Designing a minibinder against a Lactobacillales helix-turn-helix protein

The target is a helix-turn-helix family protein from Lactobacillales: MHLNEFVGNKIKTFREARGMTQDMLADKLKTTRQTISRYENGDRKANQDVLFELSVIFGVKVDDFFPSRDNISEESPLATIAAHMANSEKKLTKSDIDKINDYIDLILDSKK

The starting binder is: SPLSPVELVFALARIARNLRRLIPIKRGDPELRRAVREFRRLIRVTKRRLRGARREEGGINEELLEMLEEIEEEFADVDQ

Backbone model:
Amino acid sequence: MHLNEFVGNKIKTFREARGMTQDMLADKLKTTRQTISRYENGDRKANQDVLFELSVIFGVKVDDFFPSRDNISEESPLATIAAHMANSEKKLTKSDIDKINDYIDLILDSKK
Amino acid sequence: SPLSPVELVFALARIARNLRRLIPIKRGDPELRRAVREFRRLIRVTKRRLRGARREEGGINEELLEMLEEIEEEFADVDQ
């Protein structure tokens, strides 16, 4: 999968998780819905300025748009986050929620 | 930045909606069953934290706990 397609899928995922339409995101970025669609499909590369603004709009880190180096998937994000909350005072962030939603999307796409 | 208790519970409600959408599509899928089981654990941990919160927040925490209990009940059938 090309990097632009990965990044575009992340943009779409973060937008939908927040109940935003493409038109609403376009308004916040001061662009058109067609441009948002092209970013999400990977047909247009979102440059660093766009990704930074998206990170602010979505409340995520710029790194969250790119593939993670998390390589050892011993446990699902749900199990990991639940254990973290049970064993510490750590509070969940929007990034943690996005990881859970990504995991759910993988279940939908998986062939078992 | 950390989520407030209200933001967290609404985010969990949205996750629940996404998981429920998968139930008719992926019925019997072991990954879905695992995800539901793990999500119910996350709900239980969240409820424990809200019950441990300071008394000053008691009214809003009670409403949030009721939302979490309703979410948890929605998935009881999936575990059988």

None of these binders has been made or assayed, and all structures and binding effects are computed predictions.

1. The first replacements are L3->D and A11->N. Binder L3 rests against target L92, T93 and I97, and A11 also meets I97. Predicted binding is weaker, and no reliable bound structure emerges. Polar groups probably suit this greasy patch poorly.

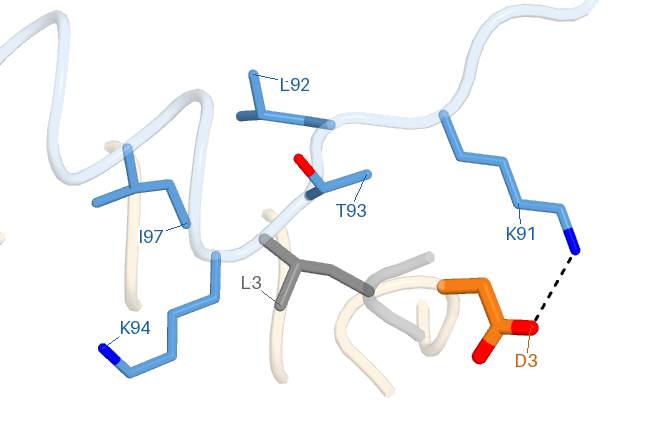
L3->D, with the old side chain gray, the new one orange, and target residues including L92, T93 and I97 blue. The close-ups each come from a single predicted structure, whose polar contacts are dashed; the text goes by what most predictions agree on, which may be fewer bonds.

2. Back on the starting binder come A11->Q, R14->K, E31->N and F39->V. A11 and F39 touch target I97 and L78, respectively, E31 grazes target Y103 and I107, and R14 has no steady partner. The set is expected to hurt badly. The model cannot place the binder with confidence, perhaps because two hydrophobic contacts are disturbed at once.

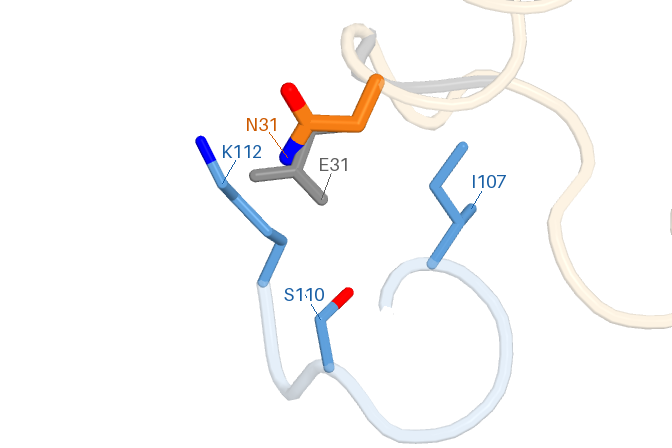
E31->N overlaid on the earlier pose, near target I107, S110 and K112.

3. This step combines R14->G, I15->L, K26->G and L42->V. I15 contacts target I97 and I100, K26 hydrogen-bonds to the target backbone at I107 and S110, and L42 covers target A82. The changes are predicted to be deleterious. The binder shifts: L15 meets target M85 and I100, V42 meets target L92, G26 has no partner, and L3 loses its hold on L92. Losing anchors at both ends of the first helix may explain the result.

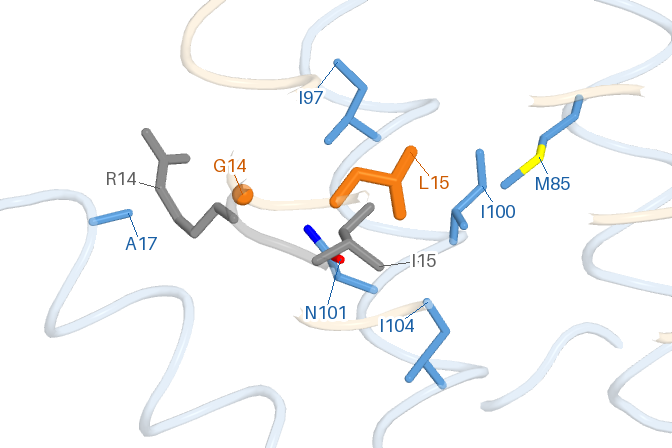
I15->L and R14->G beside target M85, I97 and I100.

4. Next are I25->Y, D29->E, L32->V and R49->G. I25 touches target L108, D29 and L32 only skim the target, and R49 lies against target M85 and E89 while bonding to nearby backbone. The predicted effect is neutral, so the starting binder remains the current lead. G49 loses those contacts, but Y25 reaches target K111 and E29 forms a salt bridge with it. The gains and losses plausibly cancel.

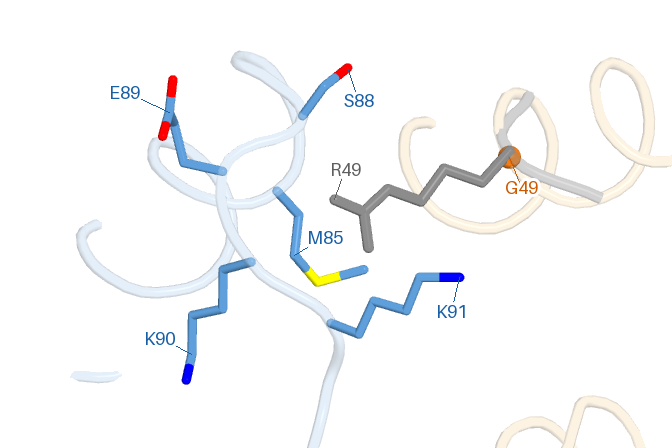
R49->G beside target M85, S88, E89 and K90.

5. The binder takes R14->W, I15->F, A35->G and E38->V. I15 sits on target I97 and I100, A35 makes only glancing contacts, and E38 hydrogen-bonds to target S76. Affinity is expected to fall sharply, with no dependable binding geometry. Phenylalanine may crowd the interface, glycine tends to loosen helices, and valine's side chain cannot form hydrogen bonds.

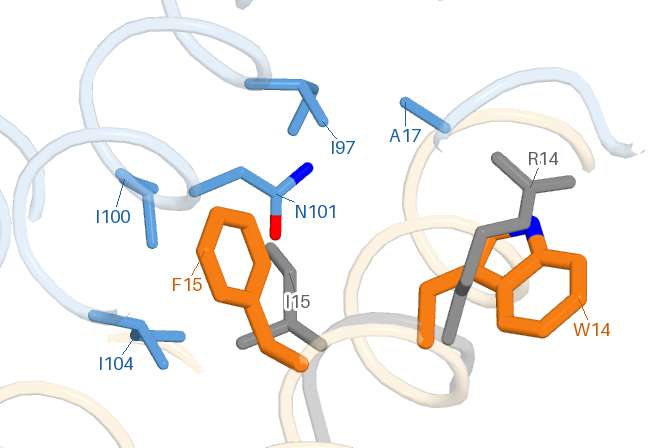
I15->F and R14->W overlaid on the earlier pose, near target I97, I100 and N101.

6. P2->E, L3->E, I25->L and L42->I alter residues that touch target K91, L92, L108 and A82, respectively. Predicted binding is much weaker, and the binder's placement is uncertain. As in step 1, an acid facing target L92 is a likely contributor.

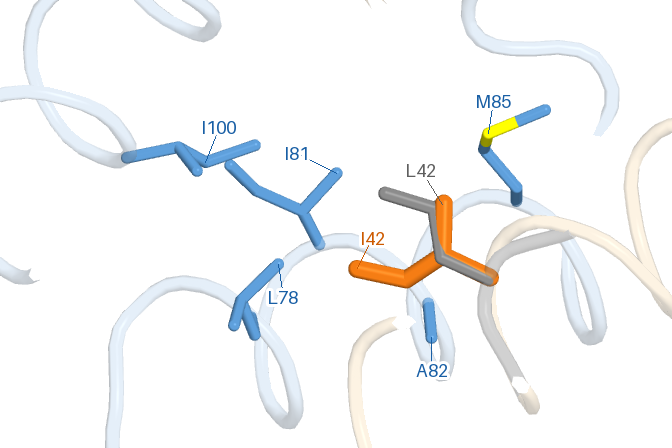
L42->I overlaid on the earlier pose, near target L78, A82 and M85.

7. This step makes N18->R, A35->L, R49->H and G52->R. N18 hydrogen-bonds to target N101, A35 hardly reaches target L78 and Y103, R49 lies on target M85 and E89, and G52 has no partner. The combination is expected to enhance affinity and becomes the current lead. R18 still bonds to target N101, and adds packing against I104 and a salt bridge with D105. L35 settles onto target L78 and Y103, H49 preserves much of the arginine's role, and R52 brushes target S88. Longer side chains at 18 and 35 probably help by spanning gaps.

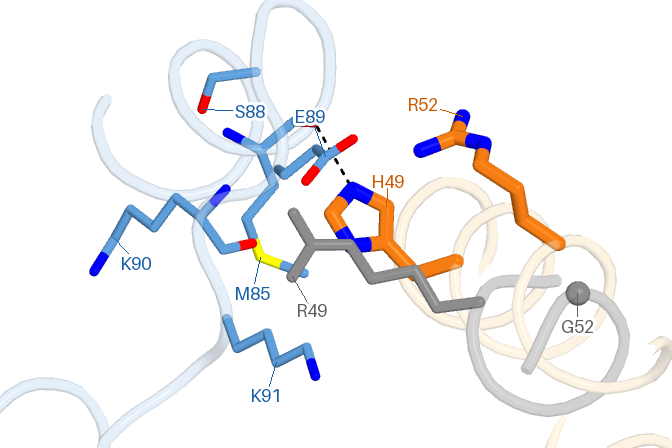
R49->H and G52->R beside target M85, S88 and E89.

8. L8->A and E31->I change a leucine resting on target L92 and a glutamate grazing target K111. Predicted binding is stronger, and both replacements carry forward. A8 still reaches L92, while I31 contacts target R69 and I107, and binder D29 gains a salt bridge with R69. A nonpolar neighbor likely suits target I107 better than an acid does.

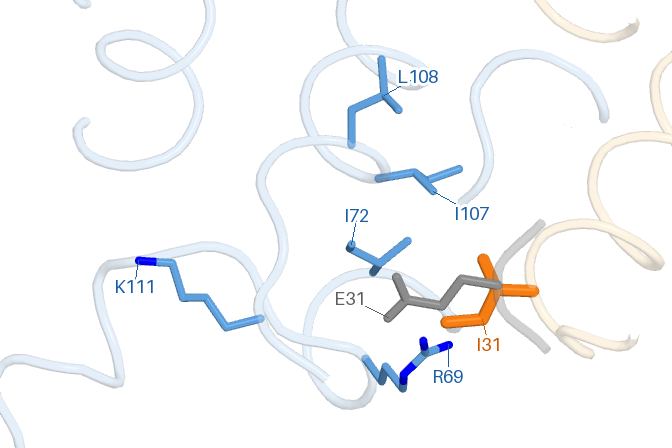
E31->I beside target R69, I107 and K111.

9. Next come F39->E, L42->I, R48->M and H49->V. F39 touches target L78, L42 covers target A82, R48 skims target A86, and H49 holds target M85 and E89. These are predicted to be strongly deleterious. Although I42 gains contact with target L78, E39 hardly reaches it, binder L35 loses it, and V49 has no partner. Placing a charge beside that leucine and removing the histidine's backbone bond may both be costly.

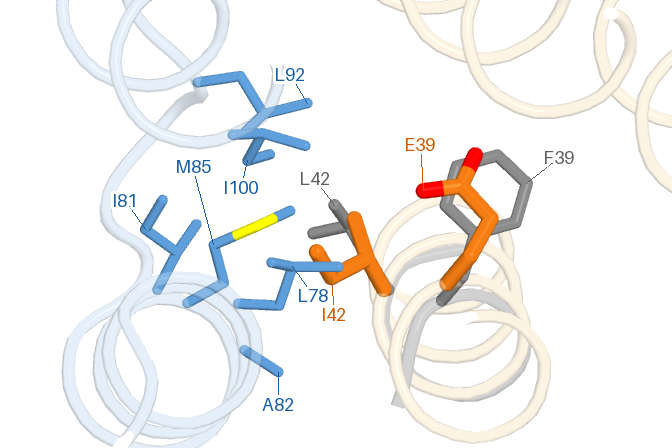
L42->I and F39->E beside target L78, I81 and A82.

10. L3->A and R41->Y replace a leucine spanning target L92, T93 and K94 and an arginine on target A82. The pair is expected to reduce affinity. Y41 keeps the A82 contact, while A3 retains the backbone hydrogen bond to L92 but loses the packing. This suggests that the bond benefits from a large nonpolar side chain alongside it.

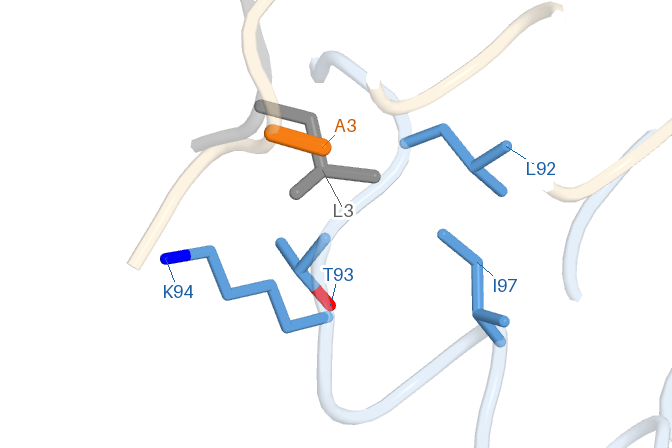
L3->A beside target L92, T93, K94 and I97.

11. The replacements here are P2->F, L3->Q, E38->D and R52->K. P2 and L3 cover target K91 through K94, E38 bonds to target S76, and R52 brushes target S88 and E89. Predicted binding is essentially unchanged, and the current lead stays. Q3 and K52 have no steady contacts, but F2 takes over target L92, T93 and K94 and adds I97, apparently standing in for the leucine. D38 keeps the bond to S76.

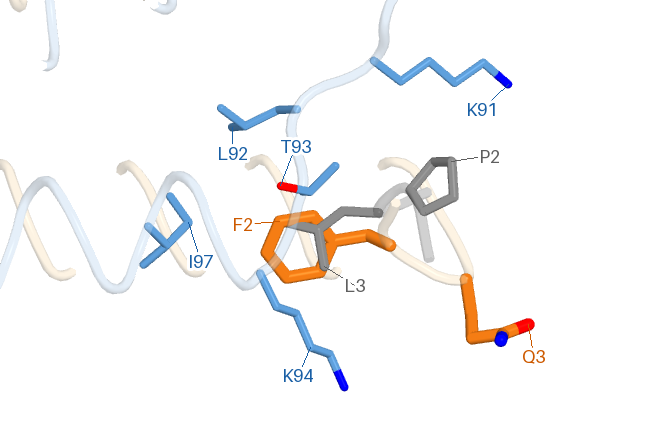
P2->F and L3->Q beside target K91, L92, K94 and I97.

12. This step tries I15->V, K26->F, R27->P and K47->M. I15 touches target I97 and I100, K26 now only grazes target I107, and the other two have no lasting contact. The set is predicted to be beneficial and becomes the current lead. V15 keeps target I100, F26 lies against target L108 and K111, and binder D29 moves its salt bridge to K111. P27 and M47 stay off the interface. The new ring's packing is a plausible source of the gain, though it is not tested alone.

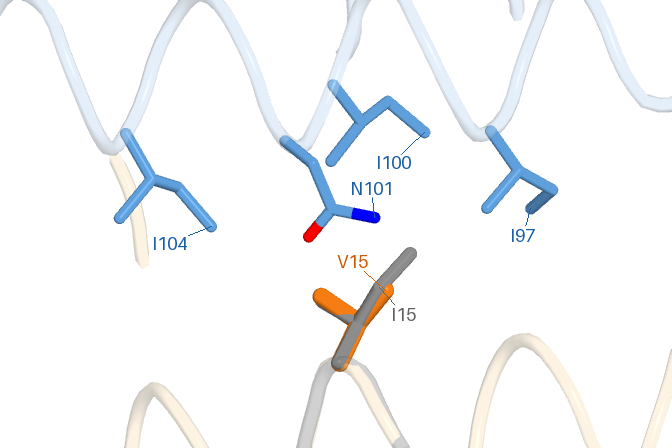
I15->V beside target I97, I100 and I104.

13. R18->M, F39->L, V45->A and R48->Q follow. R18 engages target N101, I104 and D105, F39 meets target L78, V45 covers target M85 and A86, and R48 skims A86. Predicted binding is far weaker. M18 retains only I104, the other new side chains lack steady contacts, and binder H49 lets go of target M85 and E89. Lost polar bonds and thinner packing probably add up.

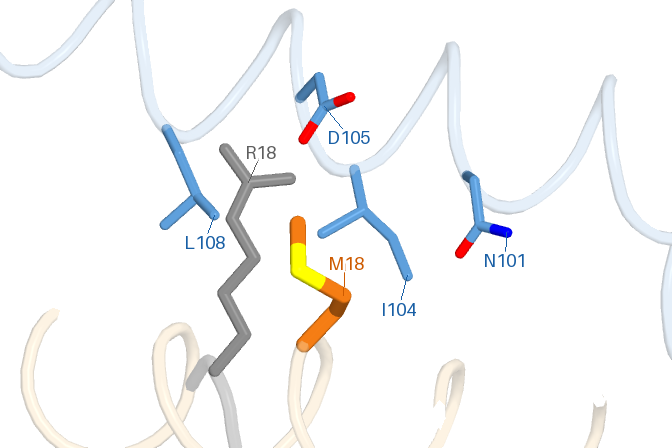
R18->M beside target N101, I104 and D105.

14. A8->I, E38->D, L42->Y and R52->K affect residues contacting target L92, S76, A82 and E89, respectively, the last now through a salt bridge. They are expected to hurt greatly, and no trustworthy complex is found. Since D38 and K52 are tolerated in step 11, suspicion falls on the other two, especially a bulky tyrosine pressed against target A82.

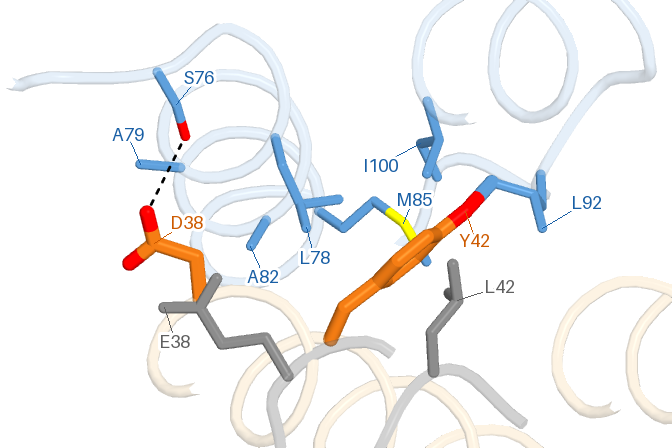
L42->Y and E38->D beside target S76, L78 and A82.

15. The binder receives E38->Q, F39->L, R41->E and R52->E, at positions contacting target S76, L78, A82 and E89, in that order. The result is predicted to be neutral, and the replacements are not kept. Q38 still bonds to S76 and L39 still touches L78, while E41 largely withdraws and E52 loses the salt bridge. New contacts from binder L42 to target M85 and from binder R48 to target A86 may compensate.

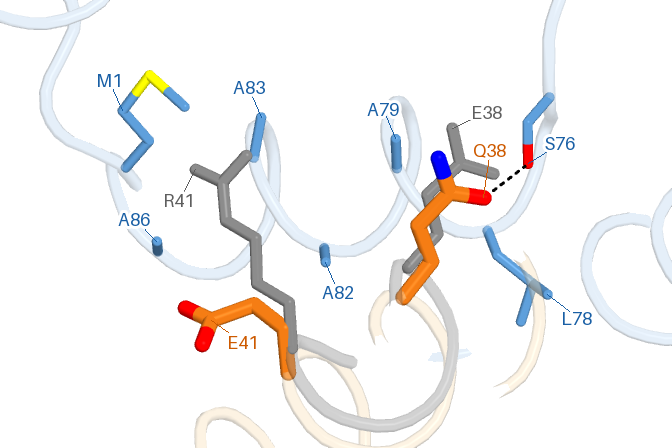
E38->Q and R41->E beside target S76, A79 and A82.

16. R34->V and L35->S replace an arginine hydrogen-bonded to target S73 and a leucine nestled against target L78 and Y103. A large reduction in affinity is expected, and the bound arrangement is uncertain. Presumably valine cannot replace the bond, and serine is too small and polar for the patch.

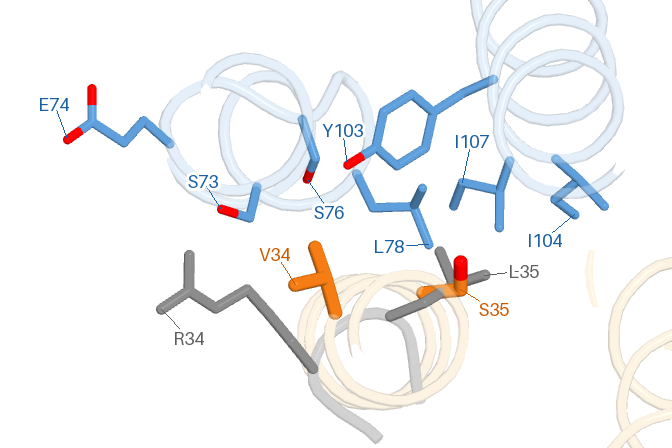
L35->S and R34->V overlaid on the earlier pose, near target S73, L78 and Y103.

17. This step joins L12->V, V15->E, R34->T and E38->L. L12 and V15 touch target L92 and I100, while R34 and E38 bond to target S73 and S76. Predicted binding is much weaker, with no convincing placement. A charge facing I100 and disrupted bonds to the serines are reasonable suspects.

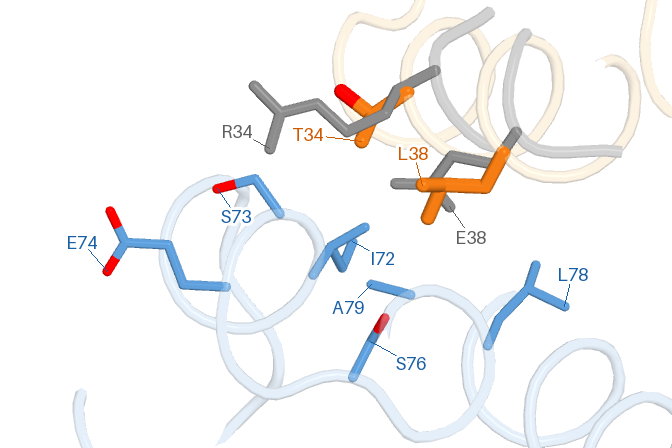
E38->L and R34->T beside target S73, S76 and A79.

18. L12->R, R34->Y, L35->F and E38->D change the binder's contacts with target L92, S73, the L78 and Y103 patch, and S76, respectively. The set is predicted to be highly deleterious. There is no reliable structure to inspect, but arginine may sit poorly against L92, and the adjacent rings may crowd the interface.

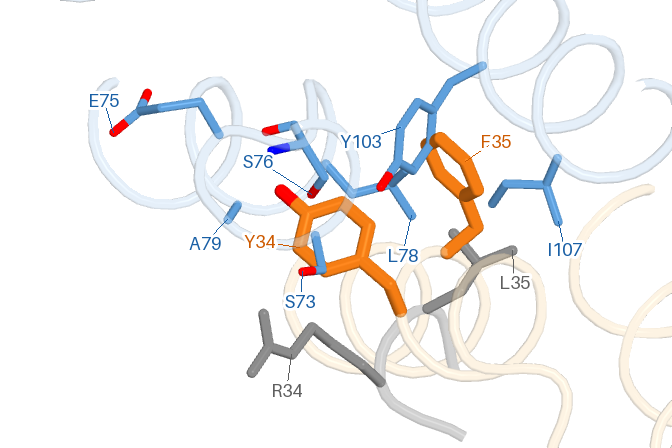
R34->Y and L35->F overlaid on the earlier pose, near target S73, L78 and Y103.

The best design comes from step 12 and also carries the replacements of steps 7 and 8. Its interface is confidently modelled, and its predicted binding is far stronger than the starting binder's. Its sequence is: SPLSPVEAVFALARVARRLRRLIPIFPGDPILRRLVREFRRLIRVTMRHLRRARREEGGINEELLEMLEEIEEEFADVDQ

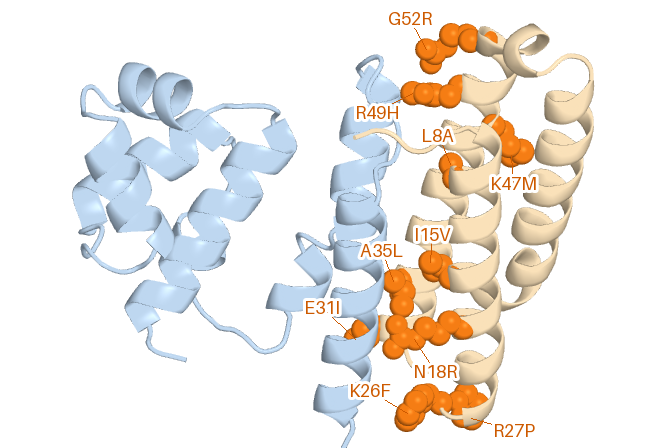
The final complex, with the target pale blue, the binder pale orange, and side chains that differ from the start as orange spheres.

Because the replacements come in groups, preferences at single positions are inferences. The predictions favor two binder helices that cover the target's hydrophobic surface, supported by polar bonds. Near the binder's N-terminus, they favor a backbone bond to target L92 and a large nonpolar side chain beside it, either L3 or F2. Binder A8, A11, L12, V15, L19 and L22 continue the packing across target L92, I97, I100, I104 and L108. Arginine at binder position 18 reaches both target N101 and D105, while binder F26 and D29 engage target K111.

On the binder's second helix, the predictions favor I31 against target I107, L35 against target L78 and Y103, phenylalanine or leucine at 39, L42 against target A82, and V45 against target M85 and A86. They also favor hydrogen bonds from R34 to target S73, from glutamate, aspartate or glutamine at 38 to target S76, and from H49 to the target backbone. They disfavor designs that put charges at binder positions 3, 12, 15 or 39, polar residues at 11, or nonpolar ones at 18 or 38, as well as those that replace R34, L35 or L42.